The target is a phosphopantetheine-binding protein from Bacillota, possibly a single domain of it.

Target sequence: MKMQRETIRQKVQEIAGKLFINTEPLEGAPDNFVHTYRMTSIDVLEFLLAIESEYEFEFEDDCLNENTLTDLNLLLNLIEAALKKRIVL

Starting nanobody (numbered sequentially, not by an antibody scheme): QVQLVESGGGLVQPRGSLRLSCAASGFTISDYIMSWYRQAPGKEREMVSTILVSRGVINYSDSVKGRFTISRDNAKNTVYLHMNSLKPEDTAVYYCNANNMKQNPWGQGTQVTVSS

Predicted complex (target, then binder):
Amino acid sequence: MKMQRETIRQKVQEIAGKLFINTEPLEGAPDNFVHTYRMTSIDVLEFLLAIESEYEFEFEDDCLNENTLTDLNLLLNLIEAALKKRIVL
Amino acid sequence: QVQLVESGGGLVQPRGSLRLSCAASGFTISDYIMSWYRQAPGKEREMVSTILVSRGVINYSDSVKGRFTISRDNAKNTVYLHMNSLKPEDTAVYYCNANNMKQNPWGQGTQVTVSS
């Protein structure tokens, strides 16, 4: 079990809950943020940018779309990869 | 004062073209997600296109993909919507929006009417 990955998962879910506090989450697809929060294209960008701010990195430009948010495991993989690149300061 | 002013709307024939402009004042668009929305009578407002200005990342709704093009001119602090192959279904008031997580100003809108 990777403690770092679970910490990232919890933080990402916390960010979504804060950004979309006025949206009742839909059930049925817990790993798909776009479904859960009925996200528009603006919501997708806001959420991805909030993640960038939390972890101080930038997603590749071709990841700034809804496809990055329909699979939580893909999202976590991208964040973990970005954080590994930042170990040299 | 923060302000967005849309222009370029009008009456156009089907399959025609139109360019909308959104001029921003009181802030620099480079720090914003700039968007076009539209609202037809009796319908909810819907997203048409977005651009993350700093990185040039663009998204379109499925209904306009391949027909509309969003662009920006940072020097003029302006965002454009080039609309081609216009259809009667595109008839709406078009609104410009800016969003930077703190501010979310809207323009007053510009009417686009596509008639047969």

All structures and outcomes below are computed predictions, and none has been measured.

## Mutant 1: S35D

S35D, in CDR1, gives a poorer predicted binder than the starting design. The serine only grazes the target's I42, and with aspartate the complex cannot be modelled reliably. A plausible reason is that a carboxylate beside a hydrophobic side chain gives up water without finding a partner. S35 stays.

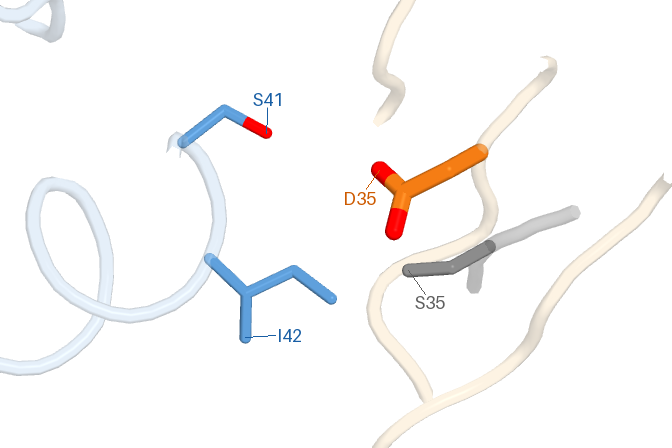
S35D near target S41 and I42, with the old side chain gray, the new one orange and target residues blue. Here and below, any dashes link polar atoms that lie close in one sampled model; the text goes by what most predictions agree on, which may be fewer bonds.

## Mutant 2: N99R

N99R, in CDR3, leaves predicted affinity about where it is in the starting design. The asparagine hydrogen bonds to the target's E46, so arginine might seem a natural way to get a salt bridge. The mutant has no dependable pose, however, so there is no evidence that one forms. The change is not kept.

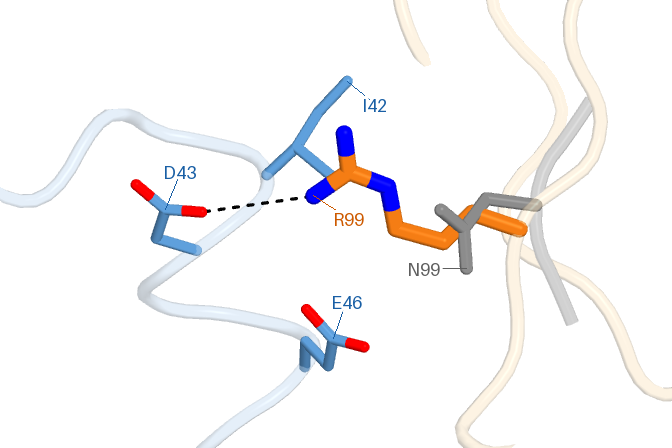
N99R with target I42, D43 and E46.

## Mutant 3: S35V

With S35V in CDR1, predicted affinity increases over the starting design. Where serine hardly reaches the target's I42, valine rests against it. A small hydrophobic side chain seems to suit this neighbor, which also fits the aspartate result. The binder's N99 loses its hydrogen bond to target E46, yet the design still comes out ahead and becomes the running best.

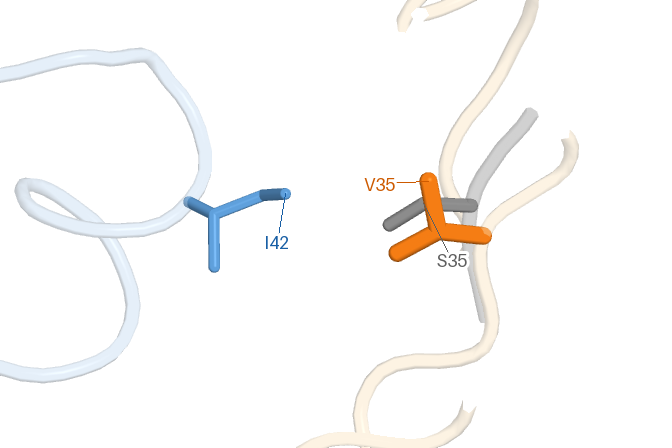
S35V beside target I42.

## Mutant 4: R55K

R55K, in CDR2, is predicted to impair binding severely relative to the running best. The arginine forms salt bridges with the target's E52 and D61, lies against E58 and L64, and hydrogen bonds to the backbone of F59. The lysine version cannot be placed with confidence. Charge is conserved, so the likely loss is arginine's broad, flat guanidinium group, which can donate hydrogen bonds in several directions at once. R55 stays.

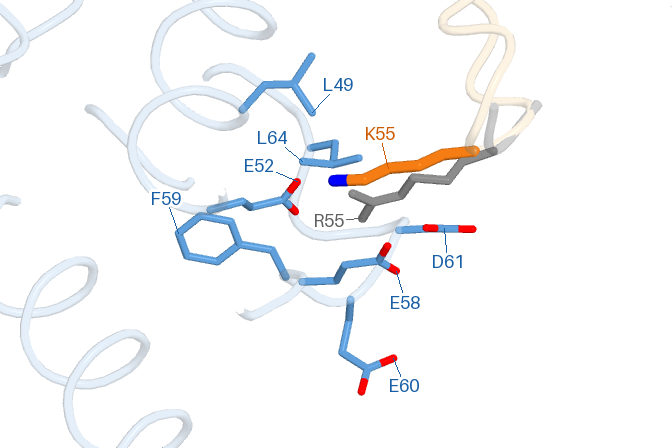
R55K laid onto the earlier design's pose, with target L49, E52, E58, F59, E60, D61 and L64.

## Mutant 5: L52R

L52R, also in CDR2, makes a much poorer predicted binder. In the running best, leucine meets the target's L49 in a hydrophobic contact, whereas arginine yields no trustworthy complex. Although the target has acidic residues in this region, a long, charged side chain probably fits badly against L49. The leucine is retained.

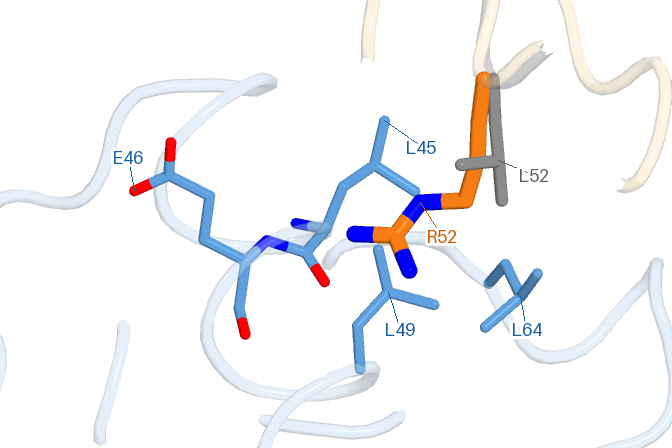
L52R laid onto the earlier design's pose, with target L45, E46, L49 and L64.

## Mutant 6: N99D

Predicted affinity increases with N99D in CDR3. In the running best, the asparagine leans on the target's I42. Aspartate loses that contact and puts a negative charge close to target E46, which would ordinarily be unfavorable, so the contacts do not explain the gain. D99 is carried forward with V35 as the new running best.

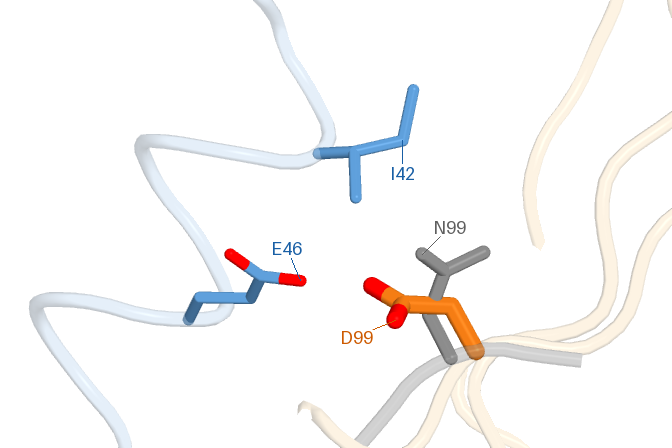
N99D with target I42 and E46.

## Mutant 7: I33Y

I33Y, in CDR1, sharply decreases predicted affinity. The isoleucine sits against the target's L45, and replacing it with tyrosine leaves the binding pose uncertain. The long, rigid ring may need more room than this helix face offers, though that is only an inference. I33 stays.

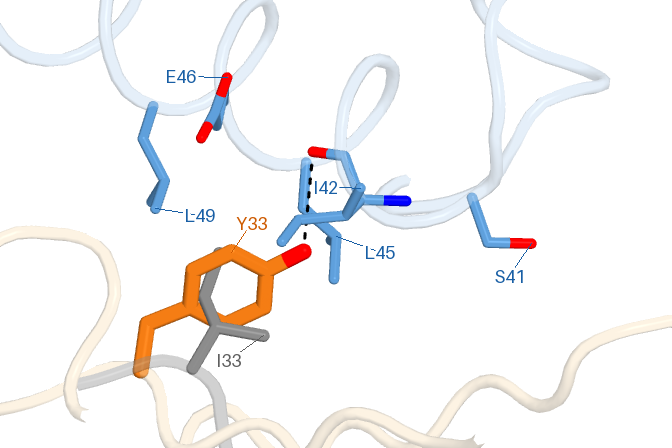
I33Y with target S41, I42, L45, E46 and L49.

## Mutant 8: L52M

L52M is predicted to impair binding badly. Leucine's contact with target L49 looks like something methionine could reproduce, but no reliable pose emerges. Hydrophobicity alone is apparently not enough at this CDR2 position. Leucine's branched shape may fill the space better than a longer, more flexible chain does, and it remains in place.

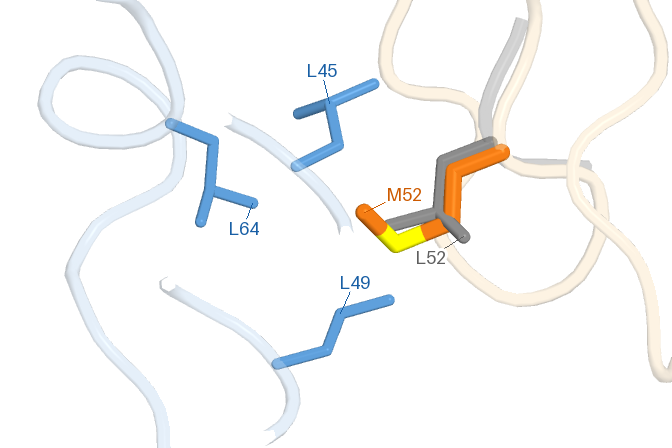
L52M with target L45, L49 and L64.

## Mutant 9: T50H

T50H, in CDR2, produces a far better predicted binder than the running best. Threonine touches only the target's I42. Histidine keeps that contact, extends to target S41 and L45, and hydrogen bonds to S41. Its ring offers both polar nitrogens and a flat surface, a sensible match for a serine next to hydrophobic residues. This mutant alone cannot say whether the hydrogen bond or the added packing matters more. The running best now carries V35, H50 and D99.

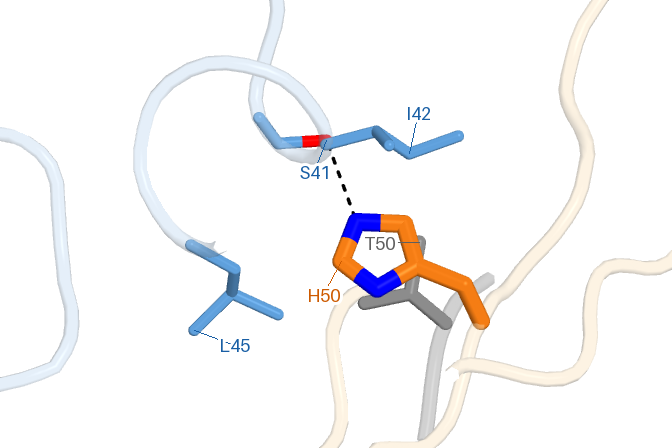
T50H with target S41, I42 and L45.

## Mutant 10: D99M

Predicted affinity decreases when D99M is made in CDR3. Methionine removes the negative charge near the target's E46 and makes a hydrophobic contact with I42. Both look like gains on paper, so the contacts give no reason for the decline. D99 is kept.

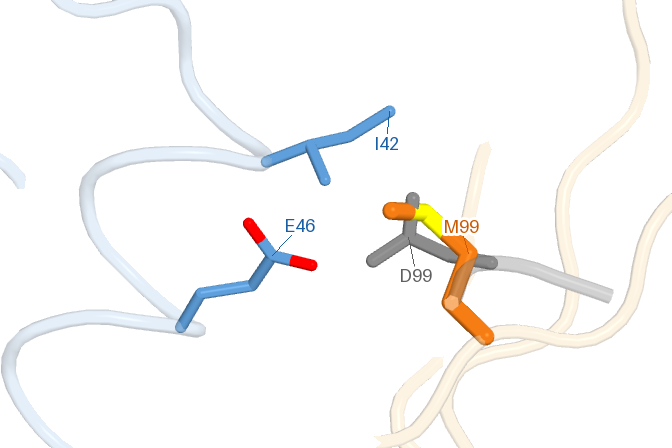
D99M with target I42 and E46.

## Mutant 11: R55K

R55K, now made in the design carrying V35, H50 and D99, gives a poorer predicted binder. This time lysine can be modelled at the interface. It keeps the salt bridges to target E52 and D61 and the hydrogen bond to the F59 backbone, gains a salt bridge to E58, and lies along D61 and L64. Arginine's packing against E58 goes, as does the contact between binder V57 and target D61.

An extra salt bridge therefore does not guarantee a better design. Lysine's single ammonium group probably serves this cluster less well than a guanidinium that spreads across it. R55 stays.

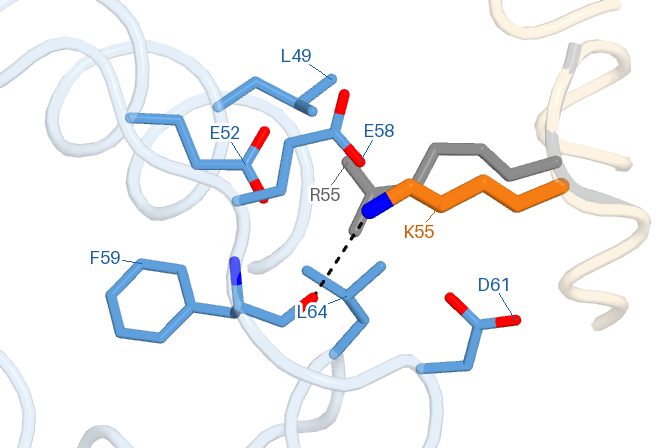
R55K with target L49, E52, E58, F59, D61 and L64.

## Mutant 12: D99H

D99H is predicted to impair binding. Histidine trades aspartate's like-charge approach to the target's E46 for a hydrogen bond with it, and also touches I42. As with methionine, the contacts look better and fail to account for the result. The running best keeps D99.

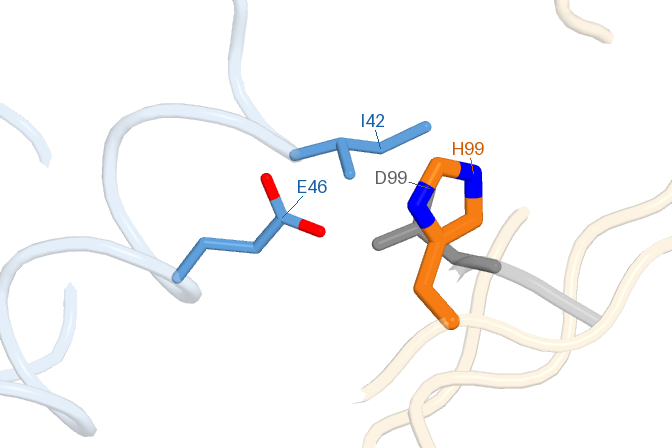
D99H with target I42 and E46.

## Mutant 13: L52W

With L52W in CDR2, predicted affinity decreases steeply. Leucine contacts only the target's L49, while tryptophan spreads over L45, L49, E52 and L64. Meanwhile, binder V57 loses contact with target D61. The bulky indole may gain its extra surface by disturbing how the rest of CDR2 sits. The change is dropped.

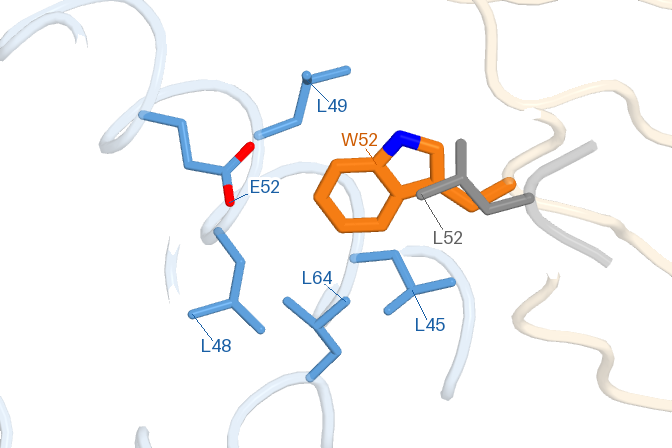
L52W with target L45, L48, L49, E52 and L64.

## Mutant 14: R55M

R55M turns the running best into a far poorer predicted binder. Methionine keeps a long side chain, but it cannot form arginine's salt bridges to target E52 and D61 or donate its hydrogen bond to the F59 backbone. No credible pose is found. Together with the lysine mutants, this suggests that the site needs both arginine's charge and its shape, so R55 remains.

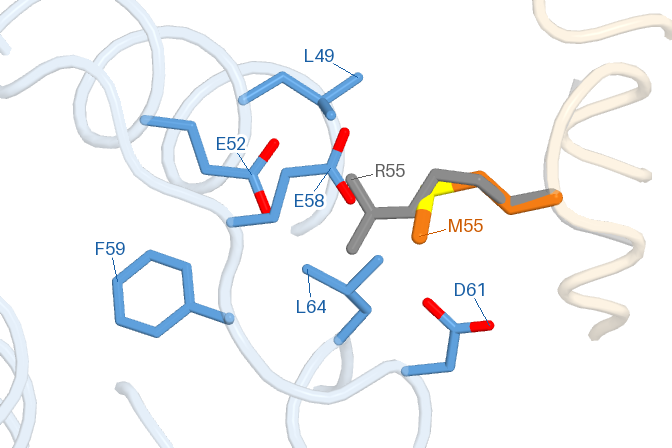
R55M laid onto the earlier design's pose, with target L49, E52, E58, F59, D61 and L64.

## Mutant 15: L52Y

L52Y decreases predicted affinity. Tyrosine preserves leucine's contact with the target's L49 and adds one with L45, but the wider coverage does not pay. Arginine, methionine, tryptophan and tyrosine all reach farther than leucine and all fare worse, which points to a preference for a compact side chain. L52 is retained.

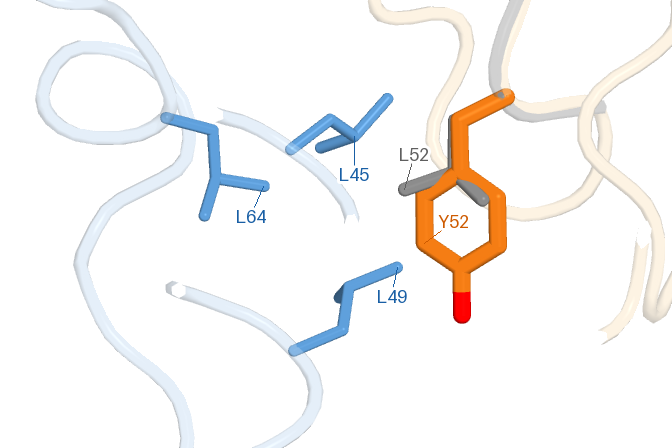
L52Y with target L45, L49 and L64.

## Mutant 16: D99R

D99R is predicted to leave binding essentially unchanged. Arginine replaces the like-charge pairing with a salt bridge to the target's E46 and rests against I42, while binder L52 gains a contact with target L45. Since opposite charges perform about equally at this CDR3 position, simple charge pairing with E46 does not appear to decide the outcome. The running best stays as it is.

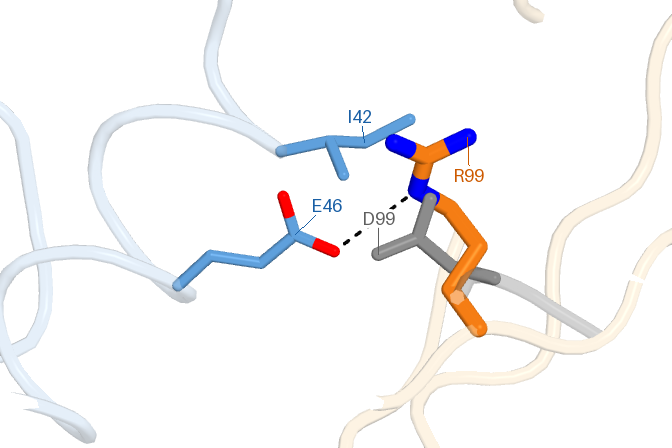
D99R with target I42 and E46.

## Mutant 17: H50D

With H50D in CDR2, predicted affinity holds roughly steady. Aspartate keeps the hydrogen bond to target S41 and the contact with I42. It gives up histidine's packing against S41 and L45, and binder V57 loses touch with target D61. Histidine and aspartate share the bond to S41 that threonine lacks, so that bond is the likelier source of the gain from T50H. H50 is kept.

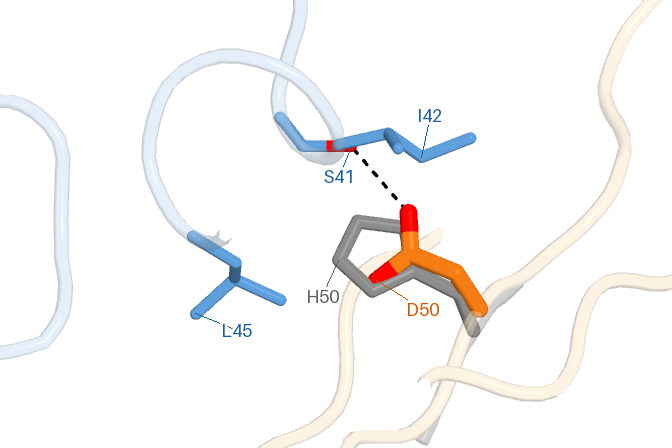
H50D with target S41, I42 and L45.

## The final design and what the target wants

The best design overall combines S35V, T50H and N99D. It is a far better predicted binder than the starting nanobody, and its interface is modelled with confidence.

Final sequence: QVQLVESGGGLVQPRGSLRLSCAASGFTISDYIMVWYRQAPGKEREMVSHILVSRGVINYSDSVKGRFTISRDNAKNTVYLHMNSLKPEDTAVYYCNADNMKQNPWGQGTQVTVSS

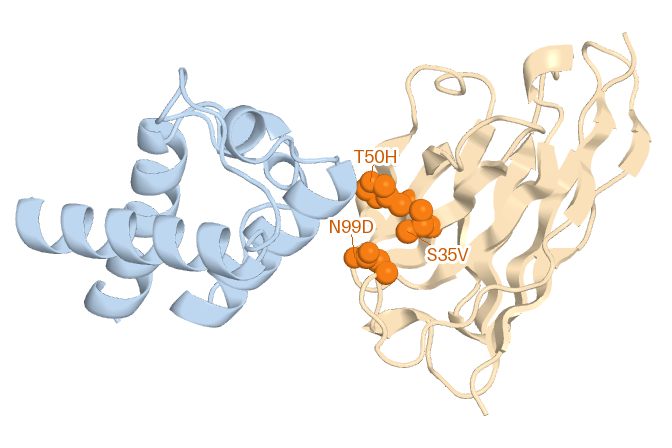
The whole final complex, with the target pale blue, the binder pale orange and side chains that differ from the start as orange spheres.

The predictions favor compact aliphatic side chains against the target's hydrophobic helix face: binder V35 on target I42, I33 on L45, and L52 on L49. At the polar edge of that face, they favor a residue at binder position 50 that can hydrogen bond to target S41, with histidine and aspartate doing about equally well.

The target's acidic cluster calls for arginine at binder position 55, pairing with E52 and D61 and bonding to the F59 backbone, while binder V57 lies against target D61 and L64. Binder position 99 is harder to rationalize. Aspartate is favored over asparagine, methionine and histidine, and arginine roughly matches it, for reasons the contacts do not reveal.

The changes to avoid, according to the predictions, are aspartate at binder position 35, tyrosine at 33, longer or bulkier residues at 52, and lysine or methionine at 55. On this target, added contacts often come without any gain in predicted affinity.